# Substitutions in an antibody Fv against the PUA domain of glutamate 5-kinase

A protein surface that mixes charged and nonpolar side chains poses a chemical problem for an antibody. Covering the nonpolar parts is favorable, but any polar group that loses its water along the way needs a new partner. The site studied here, on the PUA domain of Streptococcus suis glutamate 5-kinase, was such a surface, with acidic, basic and hydrophobic residues spread over strands and loops.

Target sequence: DAAVEVDAGAVDAMLHQGRSLLATGVKALEGDFEVGQVVEVYSQADHRLIGKGRVKLSSKDLQDQLANGRAEGVLIHRN

Starting Fv: VH: QVQLQESGAEVMKPGASVKISCKATGYTYDNGSMEWVKQRPGHGLEWIGEIHFDDGVAYYNEKFKGKATFTADTSSNTAYMQLSSLTSEDSAVYYCARMLVRNVYWGQGTTLTVSS VL: DIELTQSPATLSVTPGDSVSLSCRASQSVGSQLHWYQQKSHESPRLLIKYATSRSSGIPSRFSGSGSGTDFTLSINSVETEDFGMYFCQQINNRPFTFGGGTKLEIK

Predicted starting complex, target first:
């Protein structure tokens, strides 16, 4: 029911380096989610599913952080 | 509720230029993209291209390079498409669309009529 | 450019009939294919995303199948509000081309 779209750096980090998704890598989000919910992750550039993960922020908190330029830290841990 | 509102219908003469706007509302953060689509009777839907709000990078269908130019204003969540050197072949309905993962939202369409 | 060929061009049916609409791609697009409905004087509406997933609010009588080059939109028991145009779009490679459409009309 919820998804995030991420930038090219985030795609590379997740797919090729096995790294966590940082909140700053999110370019758009759709739907509501709570901390601990599993959310699908898509590449914004080519609209492809690249993975899933449990979020460490709610959609409301993430939107607020991004809109105010204060996004930091891990959104989805690598494991 | 994402909503896309396009500018109104235009009647133009051959050789002129026109700029169509598409304002997005209904979300608080969006560094995504806006797609542009042309529809003429009997010709179906043609993807013109897209522009990314974050960095202003645009991708054009080769068929429309030199015809269409995209710009975007992130402060107003508005995308623009300019069509230049208009001919009767440019008469069509033009849609903007916001292609998100879970849905695709469409503007109401802007009818452009080019006649002498 | 990836060409999408939709068939048939027109389907004339009676409400209650079940139908299948075909979309074939000139090269593989994986599952990167959307289906849209467009009624007279309206904007397109997303029906099926990524070949098989119904968009929110779309009745269960609509389903999508296929991958690669051959895709099908099925409508079980067509209702009167289903008449209109149906388009597929591939989003695998730019330009994100559309098929030519299938008109679903009342017999």
């Amino acid at each position: 029911d919820a998804a995030v779209e991420v930038d090219a750096g985030a795609v590379d980090a997740m797919l090729h380096q096995g790294r966590s998704l940082l909140a700053t890598g999110v370019k758009a989000l759709e739907g509501d989610f709570e901390v601990g919910q599993v959310v699908e992750v898509y590449s914004q550039a080519d609209h492809r599913l690249i993975g899933k993960g449990r979020v460490k922020l709610s959609s409301k908190d993430l939107q607020d952080q991004l809109a105010n330029g204060r996004a930091e830290g891990v959104l989805i841990h690598r494991n | 509720q994402v909503q896309l509102q396009e500018s109104g219908a235009e009647v133009m003469k051959p050789g002129a230029s026109v700029k169509i706007s598409c304002k997005a509302t209904g979300y608080t953060y969006d560094n995504g993209s806006m797609e542009w689509v042309k529809q003429r009777p009997g010709h179906g839907l043609e993807w013109i291209g897209e522009i990314h709000f974050d960095d202003g990078v645009a991708y054009y269908n080769e068929k429309f390079k030199g015809k269409a130019t995209f710009t975007a204003d992130t402060s107003s969540n508005t995308a623009y498409m300019q069509l230049s050197s208009l001919t009767s072949e440019d008469s069509a309905v033009y849609y903007c669309a916001r292609m998100l993962v879970r849905n695709v939202y469409w503007g109401q369409g802007t009818t452009l009529t080019v006649s002498s | 450019d990836i060409e999408l060929t939709q068939s048939p061009a027109t389907l004339s049916v009676t409400p209650g009939d079940s139908v299948s609409l075909s979309c074939r791609a000139s090269q593989s697009v994986g599952s990167q294919l959307h289906w849209y409905q467009q009624k007279s004087h309206e904007s397109p509406r997303l029906l099926i995303k990524y070949a098989t997933s119904r968009s929110s609010g779309i009745p269960s009588r609509f389903s999508g199948s296929g991958s690669g080059t051959d895709f099908t939109l099925s409508i079980n028991s067509v209702e009167t509000e289903d008449f209109g145009m149906y388009f597929c779009q591939q989003i695998n490679n730019r330009p994100f081309t559309f098929g030519g459409g299938t008109k679903l009309e009342i017999k």

All structures and binding effects were computed, not measured, and may be mistaken. Numbering is sequential along each chain, and antibody residues carry the prefix VH or VL. Each mutant was compared with the parent, the best design up to that point.

In the starting model, CDR-H3 lay against target D1, A3, E5, E30 and Y42. The VL loops gathered around target A45, H47 and R48, while CDR-H1 and CDR-H2 reached target K27.

## VH L100Q + VL F96Q

Predicted affinity decreased sharply with this pair. In the parent, VH L100 in CDR-H3 rested against target E30, and VL F96 in CDR-L3 against target H47. The mutant could not be placed reliably on the target, so its contacts were unknown. Replacing hydrophobic side chains with amides may have made the interface costlier to bury, but the effects of the two substitutions could not be separated.

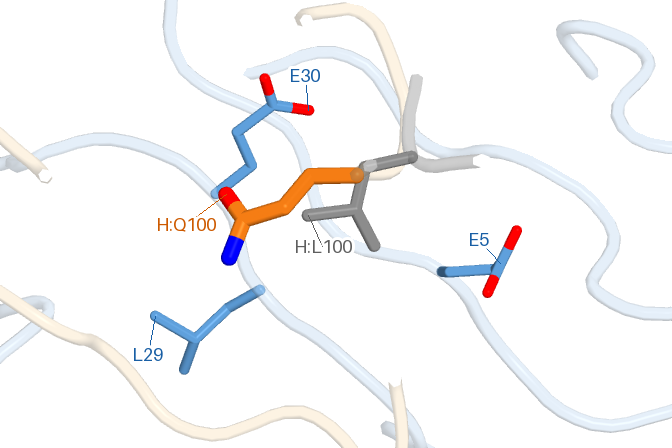
VH L100Q is shown near target E5, L29 and E30, with the old side chain in gray, the new one in orange and target residues in blue. Each close-up shows one of several predicted models, with close polar atoms joined by dashes; the text goes by what most predictions agree on, which may be fewer bonds.

## VL Q32Y

This mutant ranked worse than the parent. VL Q32, in CDR-L1, had hydrogen-bonded to the backbone of target H47 and leaned against target R48. Tyrosine kept the R48 contact but lost the hydrogen bond. Its rigid ring probably could not put a polar group where the flexible glutamine had.

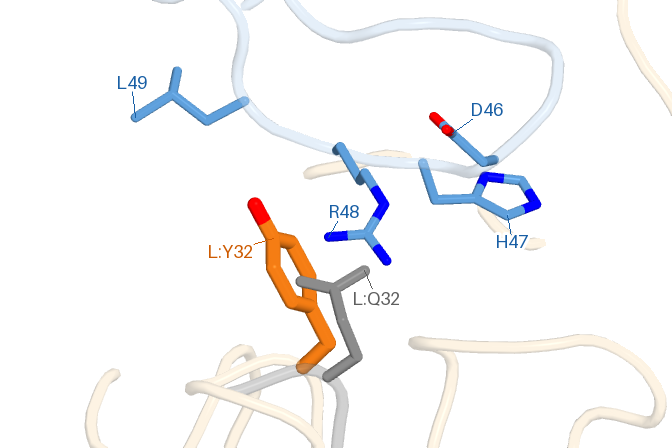
VL Q32Y is shown beside target D46, H47, R48 and L49.

## VH L100N

On its own, VH L100N was predicted to weaken binding greatly. Where leucine had touched target E30, asparagine left the complex without a dependable modelled arrangement. The two side chains are similar in size and shape, so polarity was the likelier problem. Together with the earlier glutamine mutant, this suggested that an amide was unwelcome here, even beside a charged target residue.

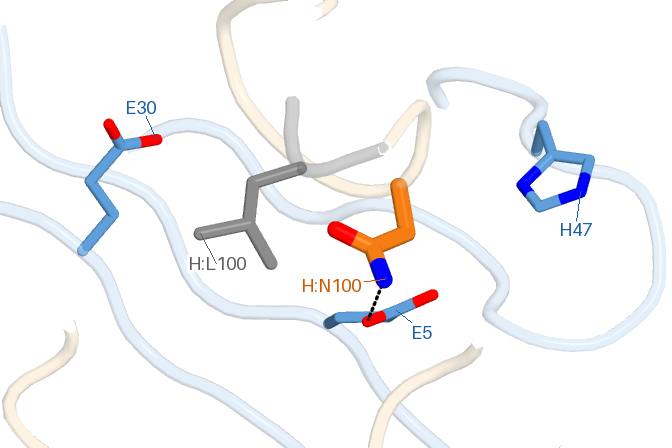
VH L100N is shown with target E5, E30 and H47.

## VH H52F

Predicted affinity increased, and VH H52F was carried forward. The CDR-H2 histidine had only grazed target Q44, whereas the larger, less polar phenylalanine settled against it. Elsewhere, VH Y29 gained packing and a backbone-to-backbone hydrogen bond with target L29, while the VH N103 backbone lost its bond to target E30. The benefit could have come from the ring itself or from this wider adjustment.

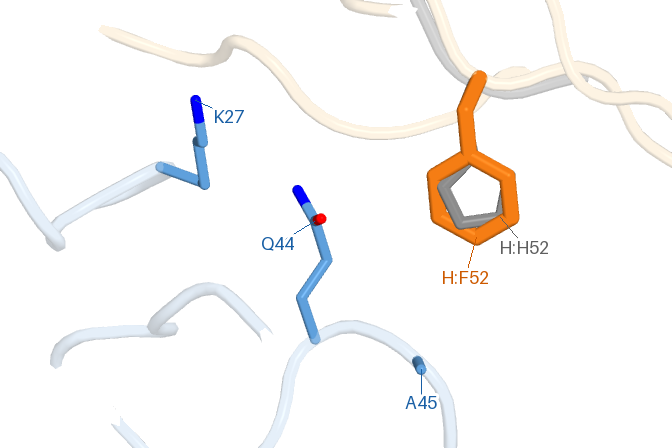
VH H52F is shown near target K27, Q44 and A45.

## VL Q32Y

Made in the new parent, VL Q32Y again ranked worse. Tyrosine stayed against target R48 but gave up the glutamine's hydrogen bond to the target H47 backbone. The repeat supported the idea that an aromatic ring was a poor trade for that bond while glutamine was making it.

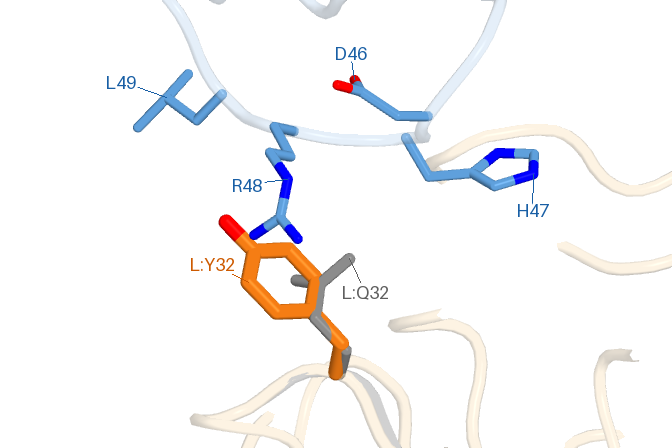
VL Q32Y is shown alongside target D46, H47, R48 and L49.

## VH A58T + VH L100I

Together these substitutions were predicted to strengthen binding, and both entered the parent. VH position 58, in CDR-H2, had no persistent contact with the target as either alanine or threonine. At VH position 100, leucine's packing against target E30 gave way to light isoleucine contacts with target E5, A28 and E30.

The neighboring VH V101 gained contacts with target A28 and L29. VH Y29 moved from target L29 to A28, and both it and VH N31 lost backbone hydrogen bonds to the target. Isoleucine, still hydrophobic but branched closer to the backbone, may have reseated CDR-H3. Neither substitution was tested alone, however, so neither could take the credit.

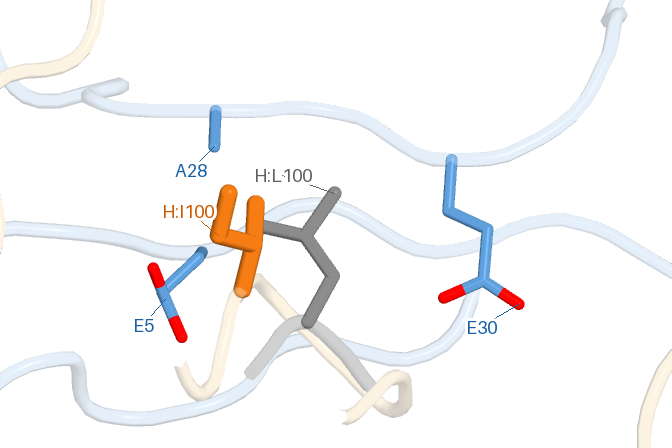
VH L100I is shown with target E5, A28 and E30.

## VH F52H

Restoring histidine left predicted affinity essentially unchanged, and the parent kept phenylalanine. By now VH F52 lay against target A45, and histidine made no lasting contact in its place. The earlier advantage of phenylalanine therefore seemed to depend on the surrounding sequence.

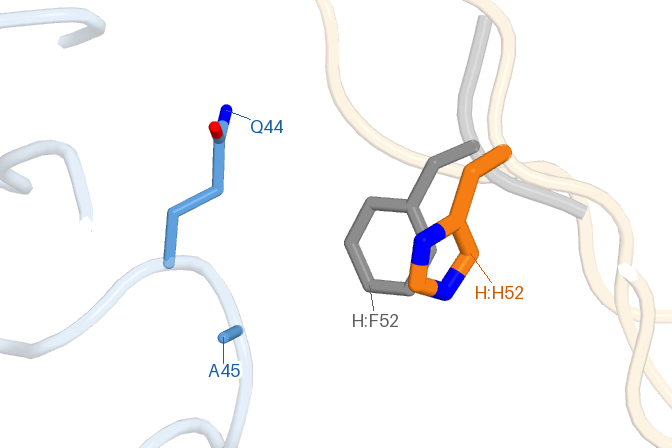
VH F52H is shown near target Q44 and A45.

## VH Y27R

This CDR-H1 mutant ranked level with the parent and was not kept. VH Y27 had only brushed target A28, while the longer arginine hydrogen-bonded to target Q63. VH Y29 also shifted, leaving target K27 and A28 for Q63 and A67. The new contacts may simply have offset the lost ones.

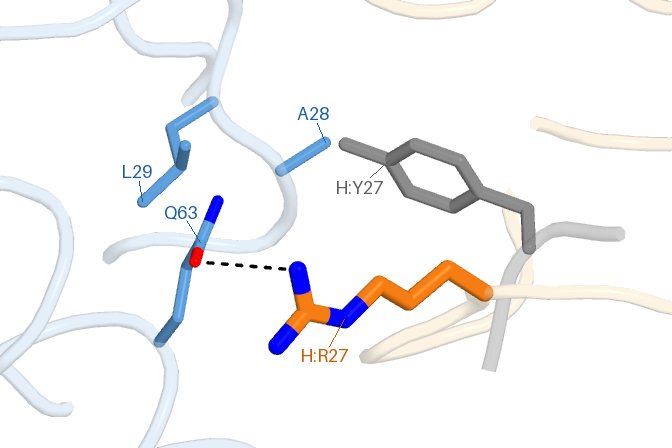
VH Y27R is shown with target A28, L29 and Q63.

## VH R102E

Reversing this CDR-H3 charge caused a large decrease in predicted affinity. VH R102 had formed salt bridges with target D1, E30 and E40, lain against A3, E30 and Y42, and bonded to E30 through its backbone. With glutamate, no trustworthy binding arrangement emerged. A carboxylate facing that acidic cluster would be expected to replace attraction with repulsion.

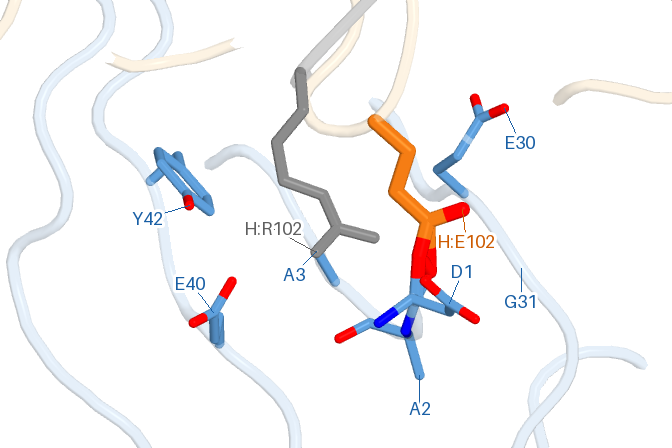
VH R102E is shown among target D1, A2, A3, E30, G31, E40 and Y42.

## VH M99Q

VH M99Q ranked better and became part of the parent. Both methionine and glutamine at this CDR-H3 position packed against target H47, and elsewhere VL Q32 lost its hydrogen bond to the H47 backbone. These contacts did not explain the gain. Glutamine has about the reach of methionine, and its polar tip may have suited the surroundings of the histidine.

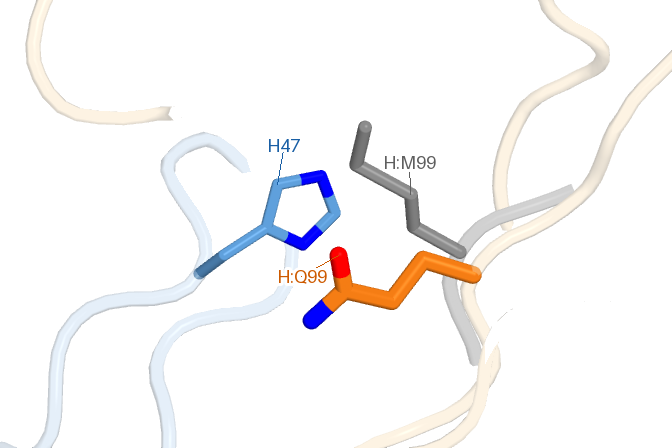
VH M99Q is shown next to target H47.

## VL Y50F + VL I91L

Although both substitutions were conservative, the pair was predicted to weaken binding. In CDR-L2, VL Y50 had contacted target Y42 and hydrogen-bonded to the target H47 backbone. Phenylalanine, lacking the hydroxyl, retained only the Y42 contact. In CDR-L3, leucine lay against H47 as VL I91 had. The missing hydrogen bond was the more obvious suspect, but an effect of the leucine could not be excluded.

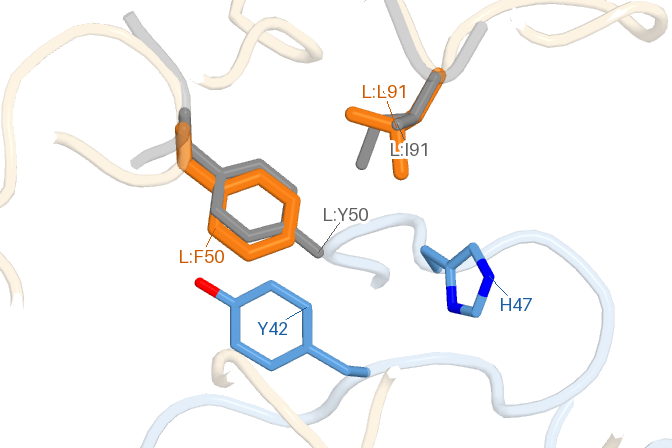
VL Y50F + VL I91L is shown with target Y42 and H47.

## VH R102I

Predicted affinity decreased with isoleucine at this position. Of the arginine's interactions, only packing against target Y42 survived, and the salt bridges to target D1, E30 and E40 disappeared. VH N103 gained a hydrogen bond to E30, but the framework residue VL K49 lost its salt bridge there. The penalty was smaller than for glutamate, consistent with a neutral side chain forfeiting attraction without adding repulsion.

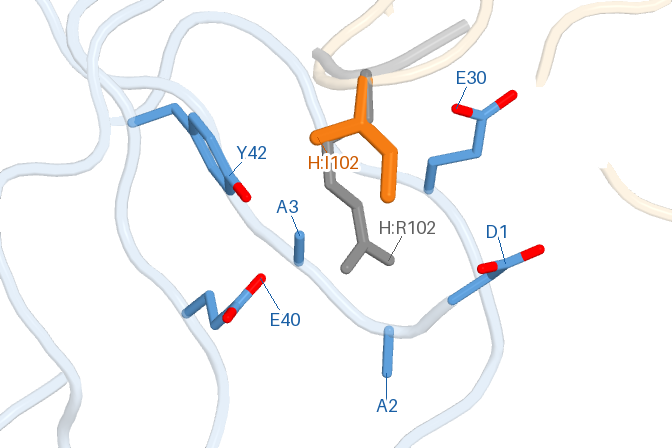
VH R102I is shown among target D1, A2, A3, E30, E40 and Y42.

## VH Y29F + VL Q32Y

This combination made no appreciable difference to predicted affinity, so the parent stood. VH F29 kept the tyrosine's contacts with target K27 and L66 and exchanged A28 for L29 and Q63. VL Y32 stayed against target R48 and added a hydrogen bond to the target L49 backbone, while VH R102 lost contact with target A3.

In this parent, VL Q32 no longer had a bond to target H47 to lose, which may explain why the earlier penalty was absent. Compensation by VH Y29F was also possible.

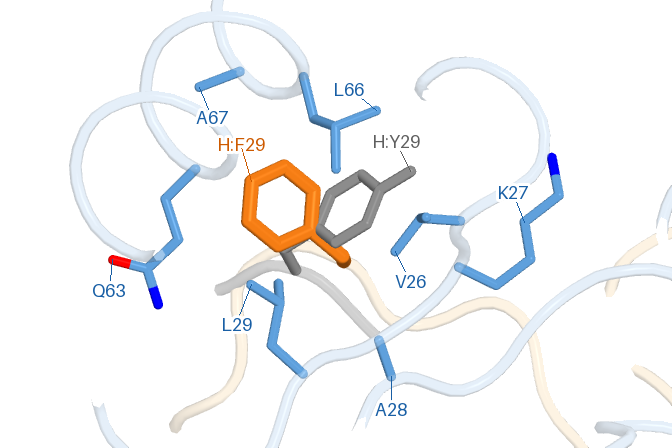
VH Y29F is shown with target V26, K27, A28, L29, Q63, L66 and A67.

## VH V101G

Removing this CDR-H3 side chain was predicted to weaken binding severely. VH V101 had nestled among target A3, E5, A28, L29 and E30, and glycine preserved only the backbone hydrogen bond to E5. Next door, VH R102 lost its packing against A3 and E30 and its bond to the target D1 backbone. New contacts from VH N31 to target K27 and Q44 did not compensate. Glycine probably both left a gap and loosened the loop.

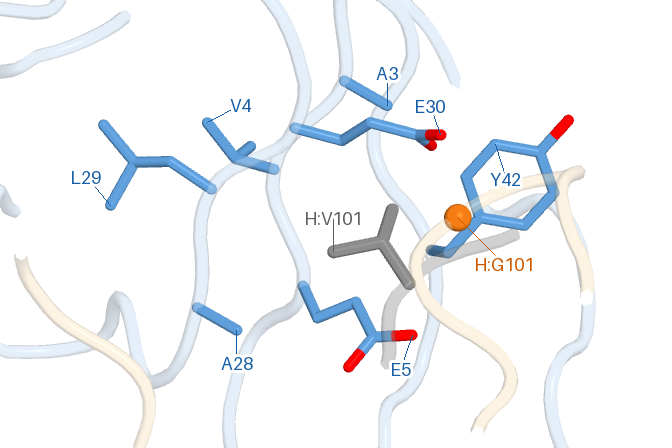
VH V101G is shown with target A3, V4, E5, A28, L29, E30 and Y42.

## VH D54H + VL N92H

The mutant ranked about the same as the parent and was not adopted. VH D54, in CDR-H2, had formed a salt bridge with target K27 in the starting model, but by now it was disengaged, as was its replacement. In CDR-L3, VL H92 reproduced the asparagine's backbone and side-chain hydrogen bonds to target R48, and VL N93 added a bond to the same residue. Histidine appeared to be a workable polar substitute, with no net gain for the pair.

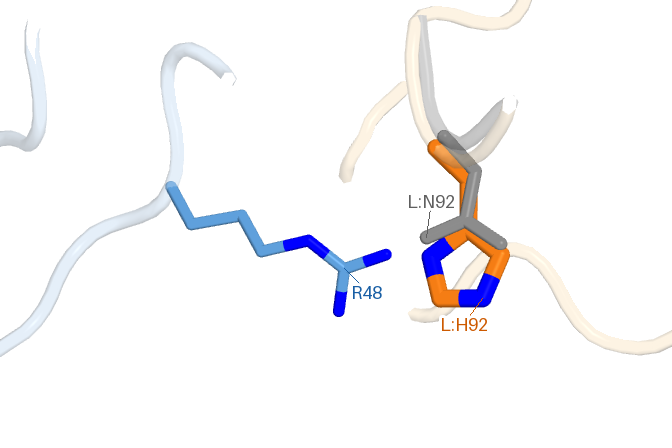
VL N92H is shown beside target R48.

## The resulting Fv

The best design carried VH H52F + VH A58T + VH M99Q + VH L100I, with VL unchanged. It ranked far better than the starting Fv, and its interface was modelled with confidence.

Final Fv: VH: QVQLQESGAEVMKPGASVKISCKATGYTYDNGSMEWVKQRPGHGLEWIGEIFFDDGVTYYNEKFKGKATFTADTSSNTAYMQLSSLTSEDSAVYYCARQIVRNVYWGQGTTLTVSS VL: DIELTQSPATLSVTPGDSVSLSCRASQSVGSQLHWYQQKSHESPRLLIKYATSRSSGIPSRFSGSGSGTDFTLSINSVETEDFGMYFCQQINNRPFTFGGGTKLEIK

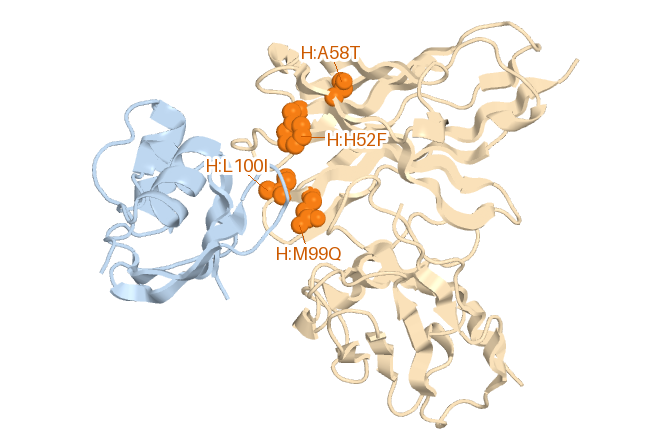
The whole final complex is shown with the target in pale blue, the Fv in pale orange and the side chains that differ from the start as orange spheres.

## What this target wants from a binder

The predictions favored an interface anchored by CDR-H3. They called for a compact hydrophobic side chain at VH V101, against target A3, A28 and L29, and a long, positively charged one at VH R102, facing target D1, E30 and E40. VH position 100 did best with leucine or isoleucine, whereas glutamine was preferred to methionine at VH position 99.

Around target H47 and R48, the favored designs combined packing from VL I91 and VL F96 with hydrogen bonds from VL Y50 and VL N92, although these residues were only changed in pairs. VH positions 27, 29, 52 and 54 appeared more tolerant in the later parents.

The changes to avoid, according to the models, were an amide at VH position 100, glycine at VH position 101, and loss or reversal of the charge at VH position 102. Giving up a hydrogen bond to the target H47 backbone was usually, though not always, accompanied by weaker predicted binding.